Scientist: The target is a Nudix hydrolase domain-containing protein from Mesangiospermae: MCFIWLILLPCICRCIPFRYRDIKDEQKKLVEVLMINSQSGPGLLFPKGGWENDETVEEAAAREAIEEAGVRGDLVKLLGFYDFKSKQPEGMCRAAVFALHVKEELASWPEQSTRQRSWLTVPEAAERSRHPWMQEALVTGFSAWLENWSNGGGCVDRSER

The starting minibinder is: EKSLAQQYQEKQLEVLKKMTPEQLKEFLALNPVENANAMKNAKGYDEFFKAAKKIMDAILAED

Here is the predicted structure of the unmutated complex.
């Protein structure tokens, strides 16, 4: 009998905020992702958040992007789940990672004094990621998804709103 | 004495035990995001949330 399927893992939300920048003379767009510094060591992190009693996981992910990284936008995709071992005794955890299309960058935000943000290309972000599972989320999750999402001319056939 | 993970597991089990077999089947078919959101409507959520917040806050503090 496997013990892990008797208990659902705690699920922590995180997001990969992203933006496009035009390269004007090349008629193509550069994608950048936003990472924040770790407060406990080297390397960069996705924005992550505590859970509030009256919010959904999606609402928490969006709120944390504002509080830790000073960005607002749309959660456009749940990219996947990434399990990791915490330092807590018996503390396996699951990260739910969303792609957040940034619509607004704030000049000041609640954690600005302790969390510096950096816009990076995906290879740069993966290289500087604090944890190996974040590299997987960036390359196998985000980049793979984005190629299909944007390469079709950016057309979304779902809604006109 | 109990670890934060054990506290989480115990409170989760208390919530799951209050479900009918059909409710449990539906709940276990959900993905982890859907599970977490669905817990807000479950009997025993308030005590579960207290335990979940403790372990999640501890994990988040590890950066």
């Amino acid at each position: 009998m496997c013990f892990i399927w008797l208990i659902l893992l705690p699920c922590i939300c995180r997001c990969i905020p992203f933006r496009y920048r035009d390269i004007k003379d090349e008629q193509k767009k550069l994608v950048e992702v936003l990472m924040i510094n770790s407060q406990s060591g080297p390397g960069l992190l996705f924005p992550k958040g505590g859970w509030e009693n009256d919010e959904t996981v999606e609402e928490a992910a969006a709120r944390e992007a504002i509080e830790e990284a000073g960005v607002r936008g749309d959660l456009v995709k749940l990219l996947g789940f990434y399990d990791f071992k915490s330092k807590q005794p018996e503390g396996m955890c699951r990260a739910a990672v969303f792609a957040l299309h940034v619509k607004e960058e704030l000049a000041s935000w609640p954690e600005q004094s302790t969390r510096q943000r950096s816009w990076l290309t995906v290879p740069e972000a993966a290289e500087r990621s604090r944890h190996p599972w974040m590299q997987e989320a960036l390359v196998t999750g985000f980049s793979a998804w984005l190629e299909n999402w944007s390469n079709g001319g950016g057309c979304v056939d779902r809604s006109e709103r | 004495e109990k670890s934060l993970a054990q506290q989480y597991q115990e409170k989760q089990l208390e919530v799951l035990k209050k479900m009918t077999p059909e409710q449990l089947k539906e709940f276990l078919a959900l993905n982890p995001v859907e599970n977490a959101n669905a817990m807000k409507n479950a009997k025993g959520y308030d005590e579960f949330f207290k335990a979940a917040k403790k372990i999640m806050d501890a994990i988040l503090a590890e950066d």

All structures and binding outcomes here are computed predictions, not measurements.

For the first trial, if I introduce D to K at binder position 63, does predicted binding go down?

Colleague: Yes, it drops sharply, leaving no reliable pose. The original D63 forms salt bridges with target K48 and R115. Lysine probably turns that attraction into repulsion.

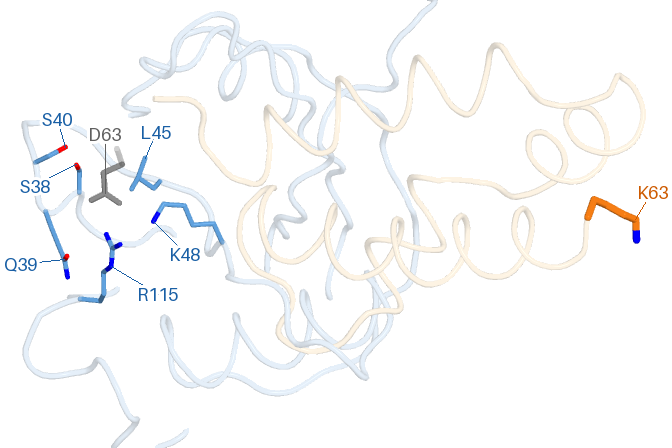
D to K at 63, overlaid on the earlier pose near target K48 and R115, with the old side chain gray, the new orange and target residues blue. Each close-up shows one of several predicted models, with close polar atoms joined by dashes; the text counts only contacts that most of the models share.

Scientist: Does N to T at position 31 make the modelled association less stable?

Colleague: Yes, much less. Binder N31 rests against target F81, whereas threonine finds no lasting contact, and neighbouring P32 loses target R94. The branched side chain may suit this loop poorly.

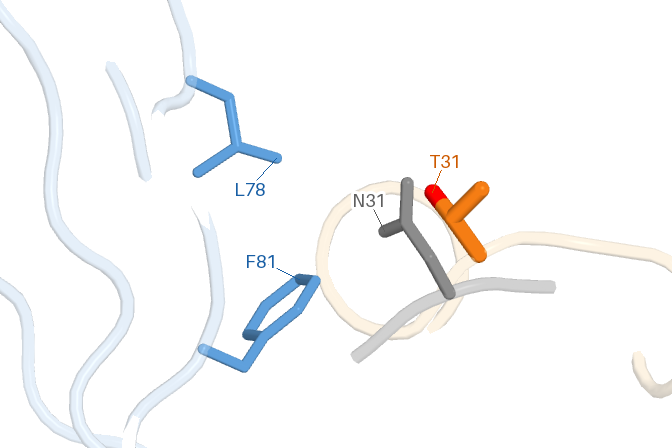
N to T at 31, near target L78 and F81.

Scientist: Are N to V at position 35 and E to W at 62 together favourable or unfavourable?

Colleague: Strongly unfavourable, with no dependable pose predicted. Binder N35 only grazes target L8, but E62 hydrogen-bonds to target K87 and Q88. Bulky tryptophan could disrupt that network, though neither mutation is isolated.

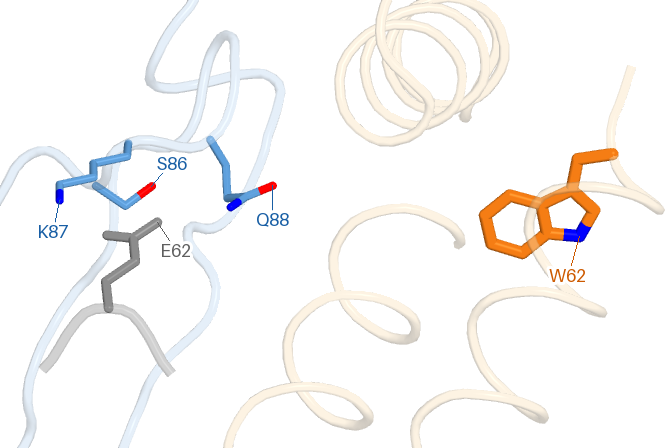
E to W at 62, overlaid on the earlier pose near target S86, K87 and Q88.

Scientist: Is the binder improved by F to Y at position 27 with E to Y at 62?

Colleague: It appears not; predicted binding worsens greatly and the pose becomes uncertain. Binder F27 lies against target L8, where a hydroxyl may be unwelcome. Losing E62's carboxylate is again a suspect, but again comes paired.

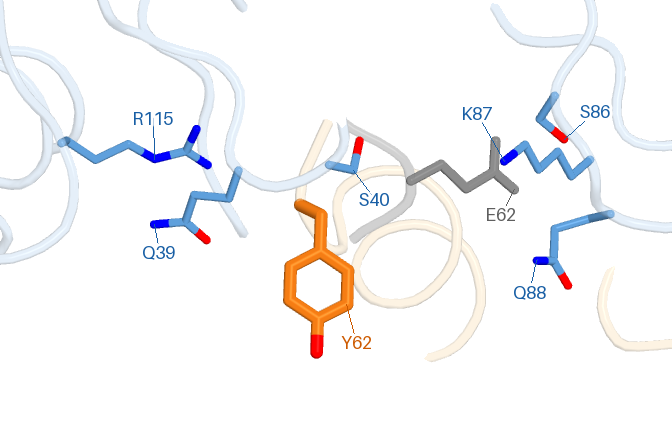
E to Y at 62, overlaid on the earlier pose near target S40, K87 and Q88.

Scientist: If Q to F at position 9 and K to V at 53 were made, would binding suffer?

Colleague: Yes, severely in the prediction, which yields no trustworthy pose. Binder Q9 has no stable contact and K53 only brushes target W51, so their contacts don't explain it.

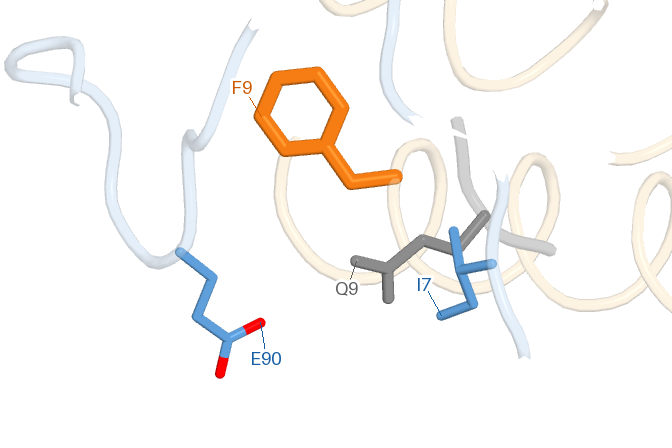
Q to F at 9, overlaid on the earlier pose near target I7 and E90.

Scientist: Would the variant with L to R at position 4 bind less well than the current lead?

Colleague: Yes, far less well by prediction, with no convincing pose. Binder L4 hardly reaches target Q88, so the cause is unclear.

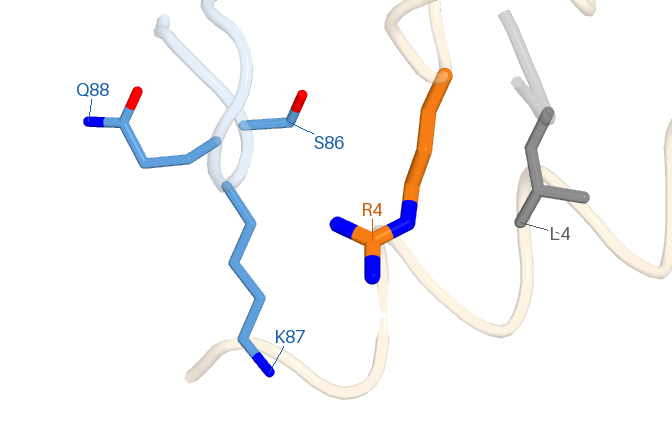
L to R at 4, near target S86, K87 and Q88.

Scientist: If I introduce P to L at position 32 and F to Y at 49, does binding go down?

Colleague: Yes, predicted binding falls steeply, and no pose is credible. Binder P32 sits against target F81 and R94, and F49 against target W51, E52 and N53. Either patch could be disturbed.

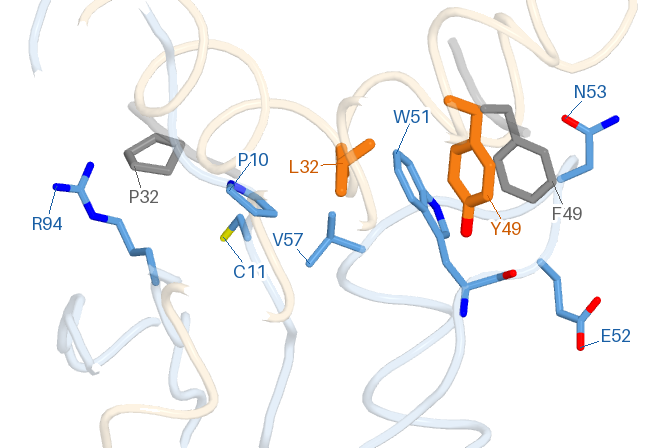
P to L at 32 and F to Y at 49, overlaid on the earlier pose near target W51, N53 and R94.

Scientist: Does F to Y at position 49 alone make the association less stable?

Colleague: No, predicted stability is about the same. Tyrosine adds hydrogen bonds to the backbone of target W51 and N53, while some packing elsewhere slips. That implicates P32 in the previous trial, perhaps because proline's rigid ring sets up the start of helix 3. The starting design remains the current lead.

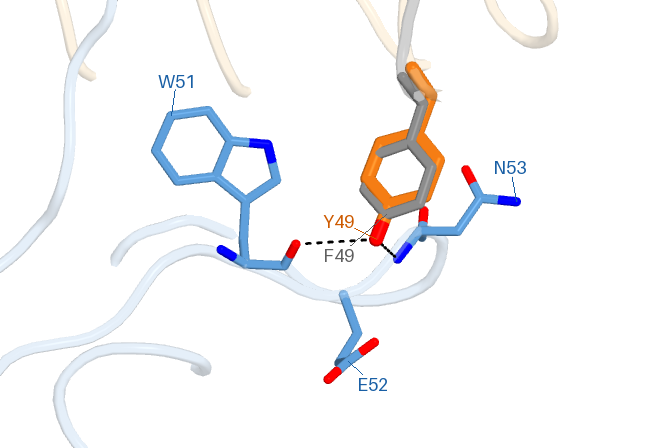
F to Y at 49, near target W51, E52 and N53.

Scientist: Is I to F at position 55 favourable or unfavourable?

Colleague: Favourable, the prediction says. Isoleucine in helix 4 contacts target P10; phenylalanine keeps that and reaches target Q88 and G91, probably filling spare room. This becomes the current lead.

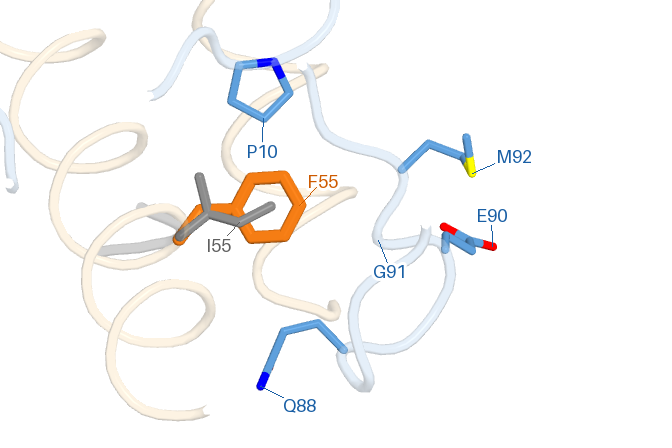
I to F at 55, near target P10, Q88 and G91.

Scientist: Is that binder improved by N to R at position 35 with M to R at 56?

Colleague: It appears so; predicted binding improves. Binder R35 adds a hydrogen bond to target L8's backbone and packing against target L9. Binder R56 keeps methionine's contact with target I12, trades P10 for C11 and G50, and hydrogen-bonds to target W51's backbone. Arginine can both pack along its stem and donate to backbone carbonyls, which may suit these loops. Credit can't be divided, and both carry forward.

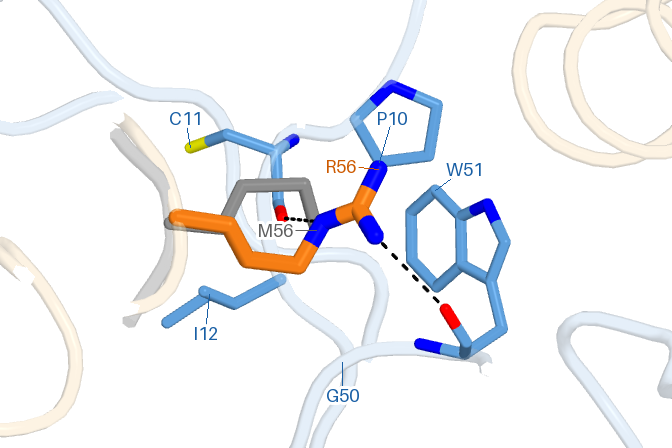
M to R at 56, near target C11, I12, G50 and W51.

Scientist: If F to I at position 27 and K to Y at 40 were made, would binding suffer?

Colleague: Yes, predicted binding suffers badly. Binder 27 loses its faint touch on target L9. Tyrosine at 40 leans on target W51 but gives up lysine's hydrogen bonds to the backbone of target E52 and E55, a plausible cost, though not isolated.

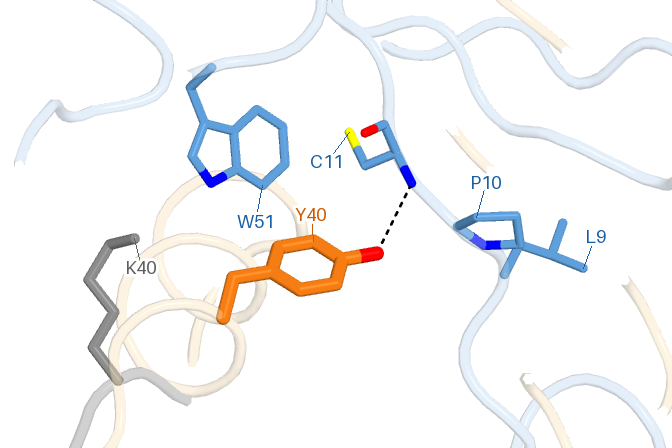
K to Y at 40, near target P10 and W51, with the old binder overlaid on the new pose.

Scientist: Would F to W at position 49 bind less well than the current lead?

Colleague: No, about as well in the model. Tryptophan keeps target E52 and N53 and adds W51, without evident benefit, so it isn't kept.

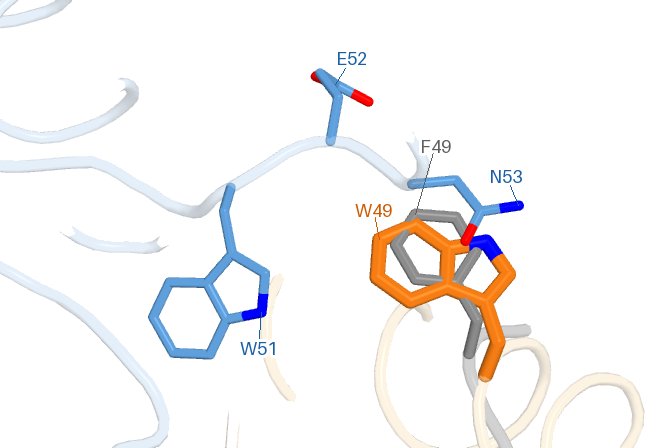
F to W at 49, near target W51, E52 and N53.

Scientist: If I introduce R to N at position 35 and K to R at 40, does binding go down?

Colleague: Yes, it is predicted to drop. Binder N35 loses arginine's hold on target L8 and L9, while R40 keeps the backbone hydrogen bond to target E55 but not E52. Either loss could matter.

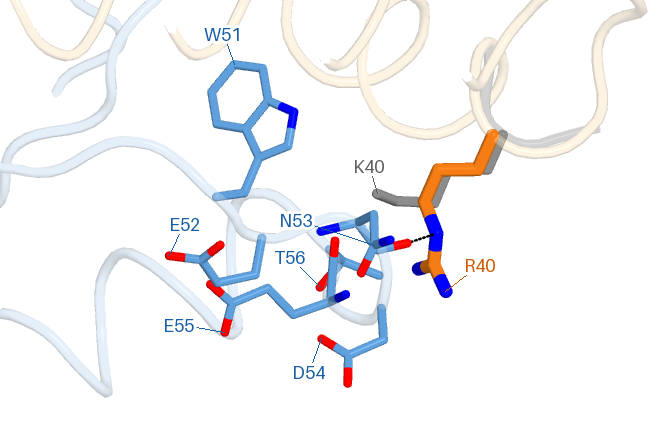
K to R at 40, near target E52 and E55.

Scientist: Does A to F at position 52 make the association less stable?

Colleague: No, computed stability barely moves. Phenylalanine reaches target P10 and W51 where alanine had no consistent contact, but binder R35 loses its hydrogen bond and nears the like-charged target R94. The effects may cancel, and alanine stays.

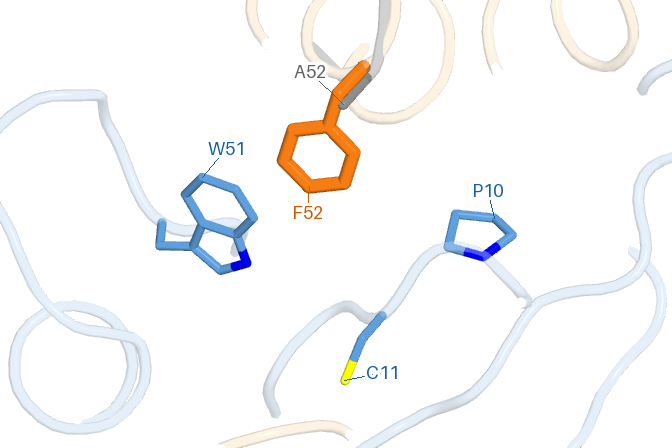
A to F at 52, near target P10, C11 and W51.

Scientist: Is F to Y at position 55 favourable or unfavourable?

Colleague: Neither; it looks neutral in the prediction. Tyrosine keeps target Q88 and G91, exchanging contact with C11 for a hydrogen bond to M92's backbone. The ring seems to be what counts, and F55 stays.

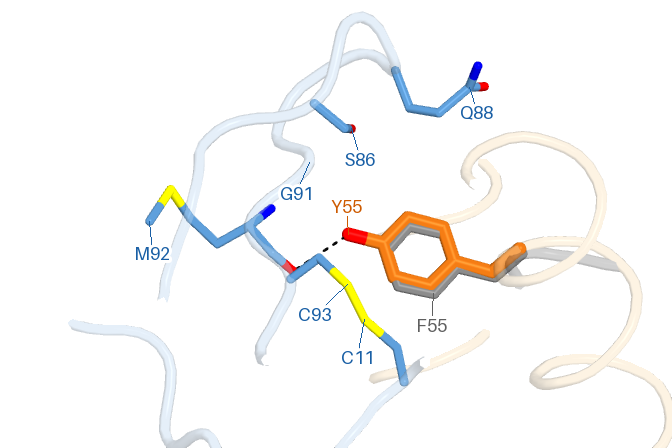
F to Y at 55, near target C11, Q88, G91 and M92.

Scientist: Is the binder improved by L to F at position 13 with R to L at 56?

Colleague: It appears not; predicted binding worsens. Binder 13 loses a marginal contact with target F3. Leucine at 56 packs against target P10 and I12 but cannot hydrogen-bond to W51 as arginine does, which may contribute.

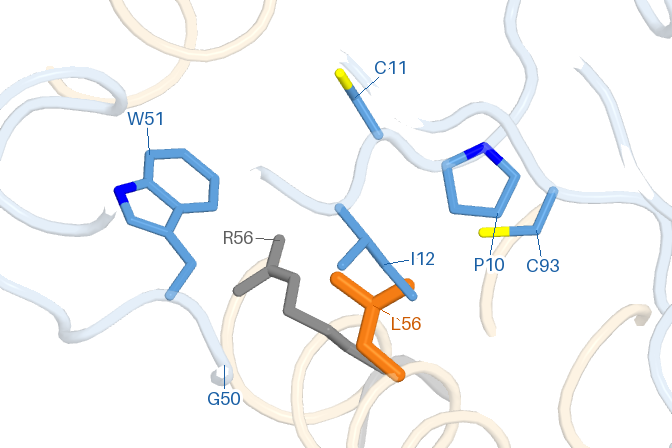
R to L at 56, near target P10, I12 and W51.

Scientist: If Q to L at position 12 and F to M at 49 were made, would binding suffer?

Colleague: No, predicted binding actually improves. Binder L12 keeps glutamine's contact with target L8, now as a hydrophobic match. Flexible M49 keeps target N53 and trades E52 for W51, while helix 1 gains packing against target W5 and L6. Neither mutation is isolated, and both are kept.

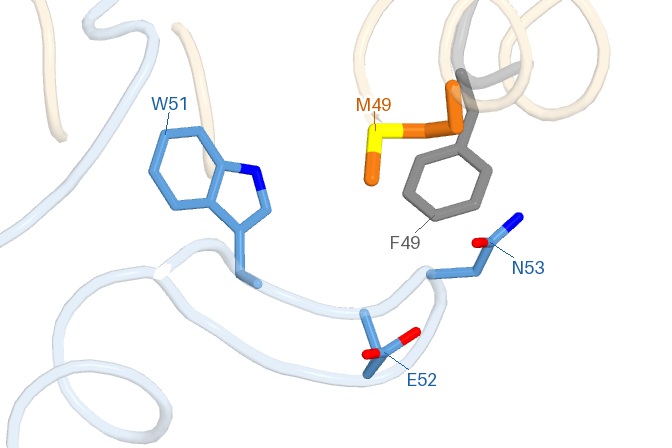
F to M at 49, near target W51, E52 and N53.

Scientist: Which design is best overall?

Colleague: That one, predicted to bind far better than the start, with a confident interface. It carries L12, R35, M49, F55 and R56: EKSLAQQYQEKLLEVLKKMTPEQLKEFLALNPVERANAMKNAKGYDEFMKAAKKFRDAILAED

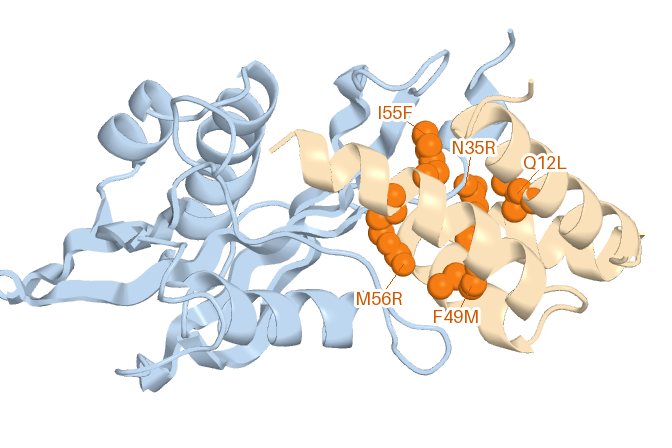
The final complex, with the target pale blue, the binder pale orange and changed side chains as orange spheres.

Scientist: What does this target want from a binder?

Colleague: The predictions favour an acidic end: binder D63 in the target's basic pocket around K48, and probably E62 bonding to target K87 and Q88. They favour N31 and P32 near target F81, and an aromatic ring at binder 55 against target Q88 and G91. On evidence from paired mutations, they also favour arginines at binder 35 and 56 and lysine at 40, all bonding to target backbone, plus leucine at 12 against target L8. Binder 49 accepts several large side chains, with methionine in the best design.

They argue against a positive charge at binder 63, threonine at 31, arginine at 4 and, less certainly, aromatics at 62 or leucine at 32. An added contact alone doesn't ensure better predicted binding, especially when others are lost.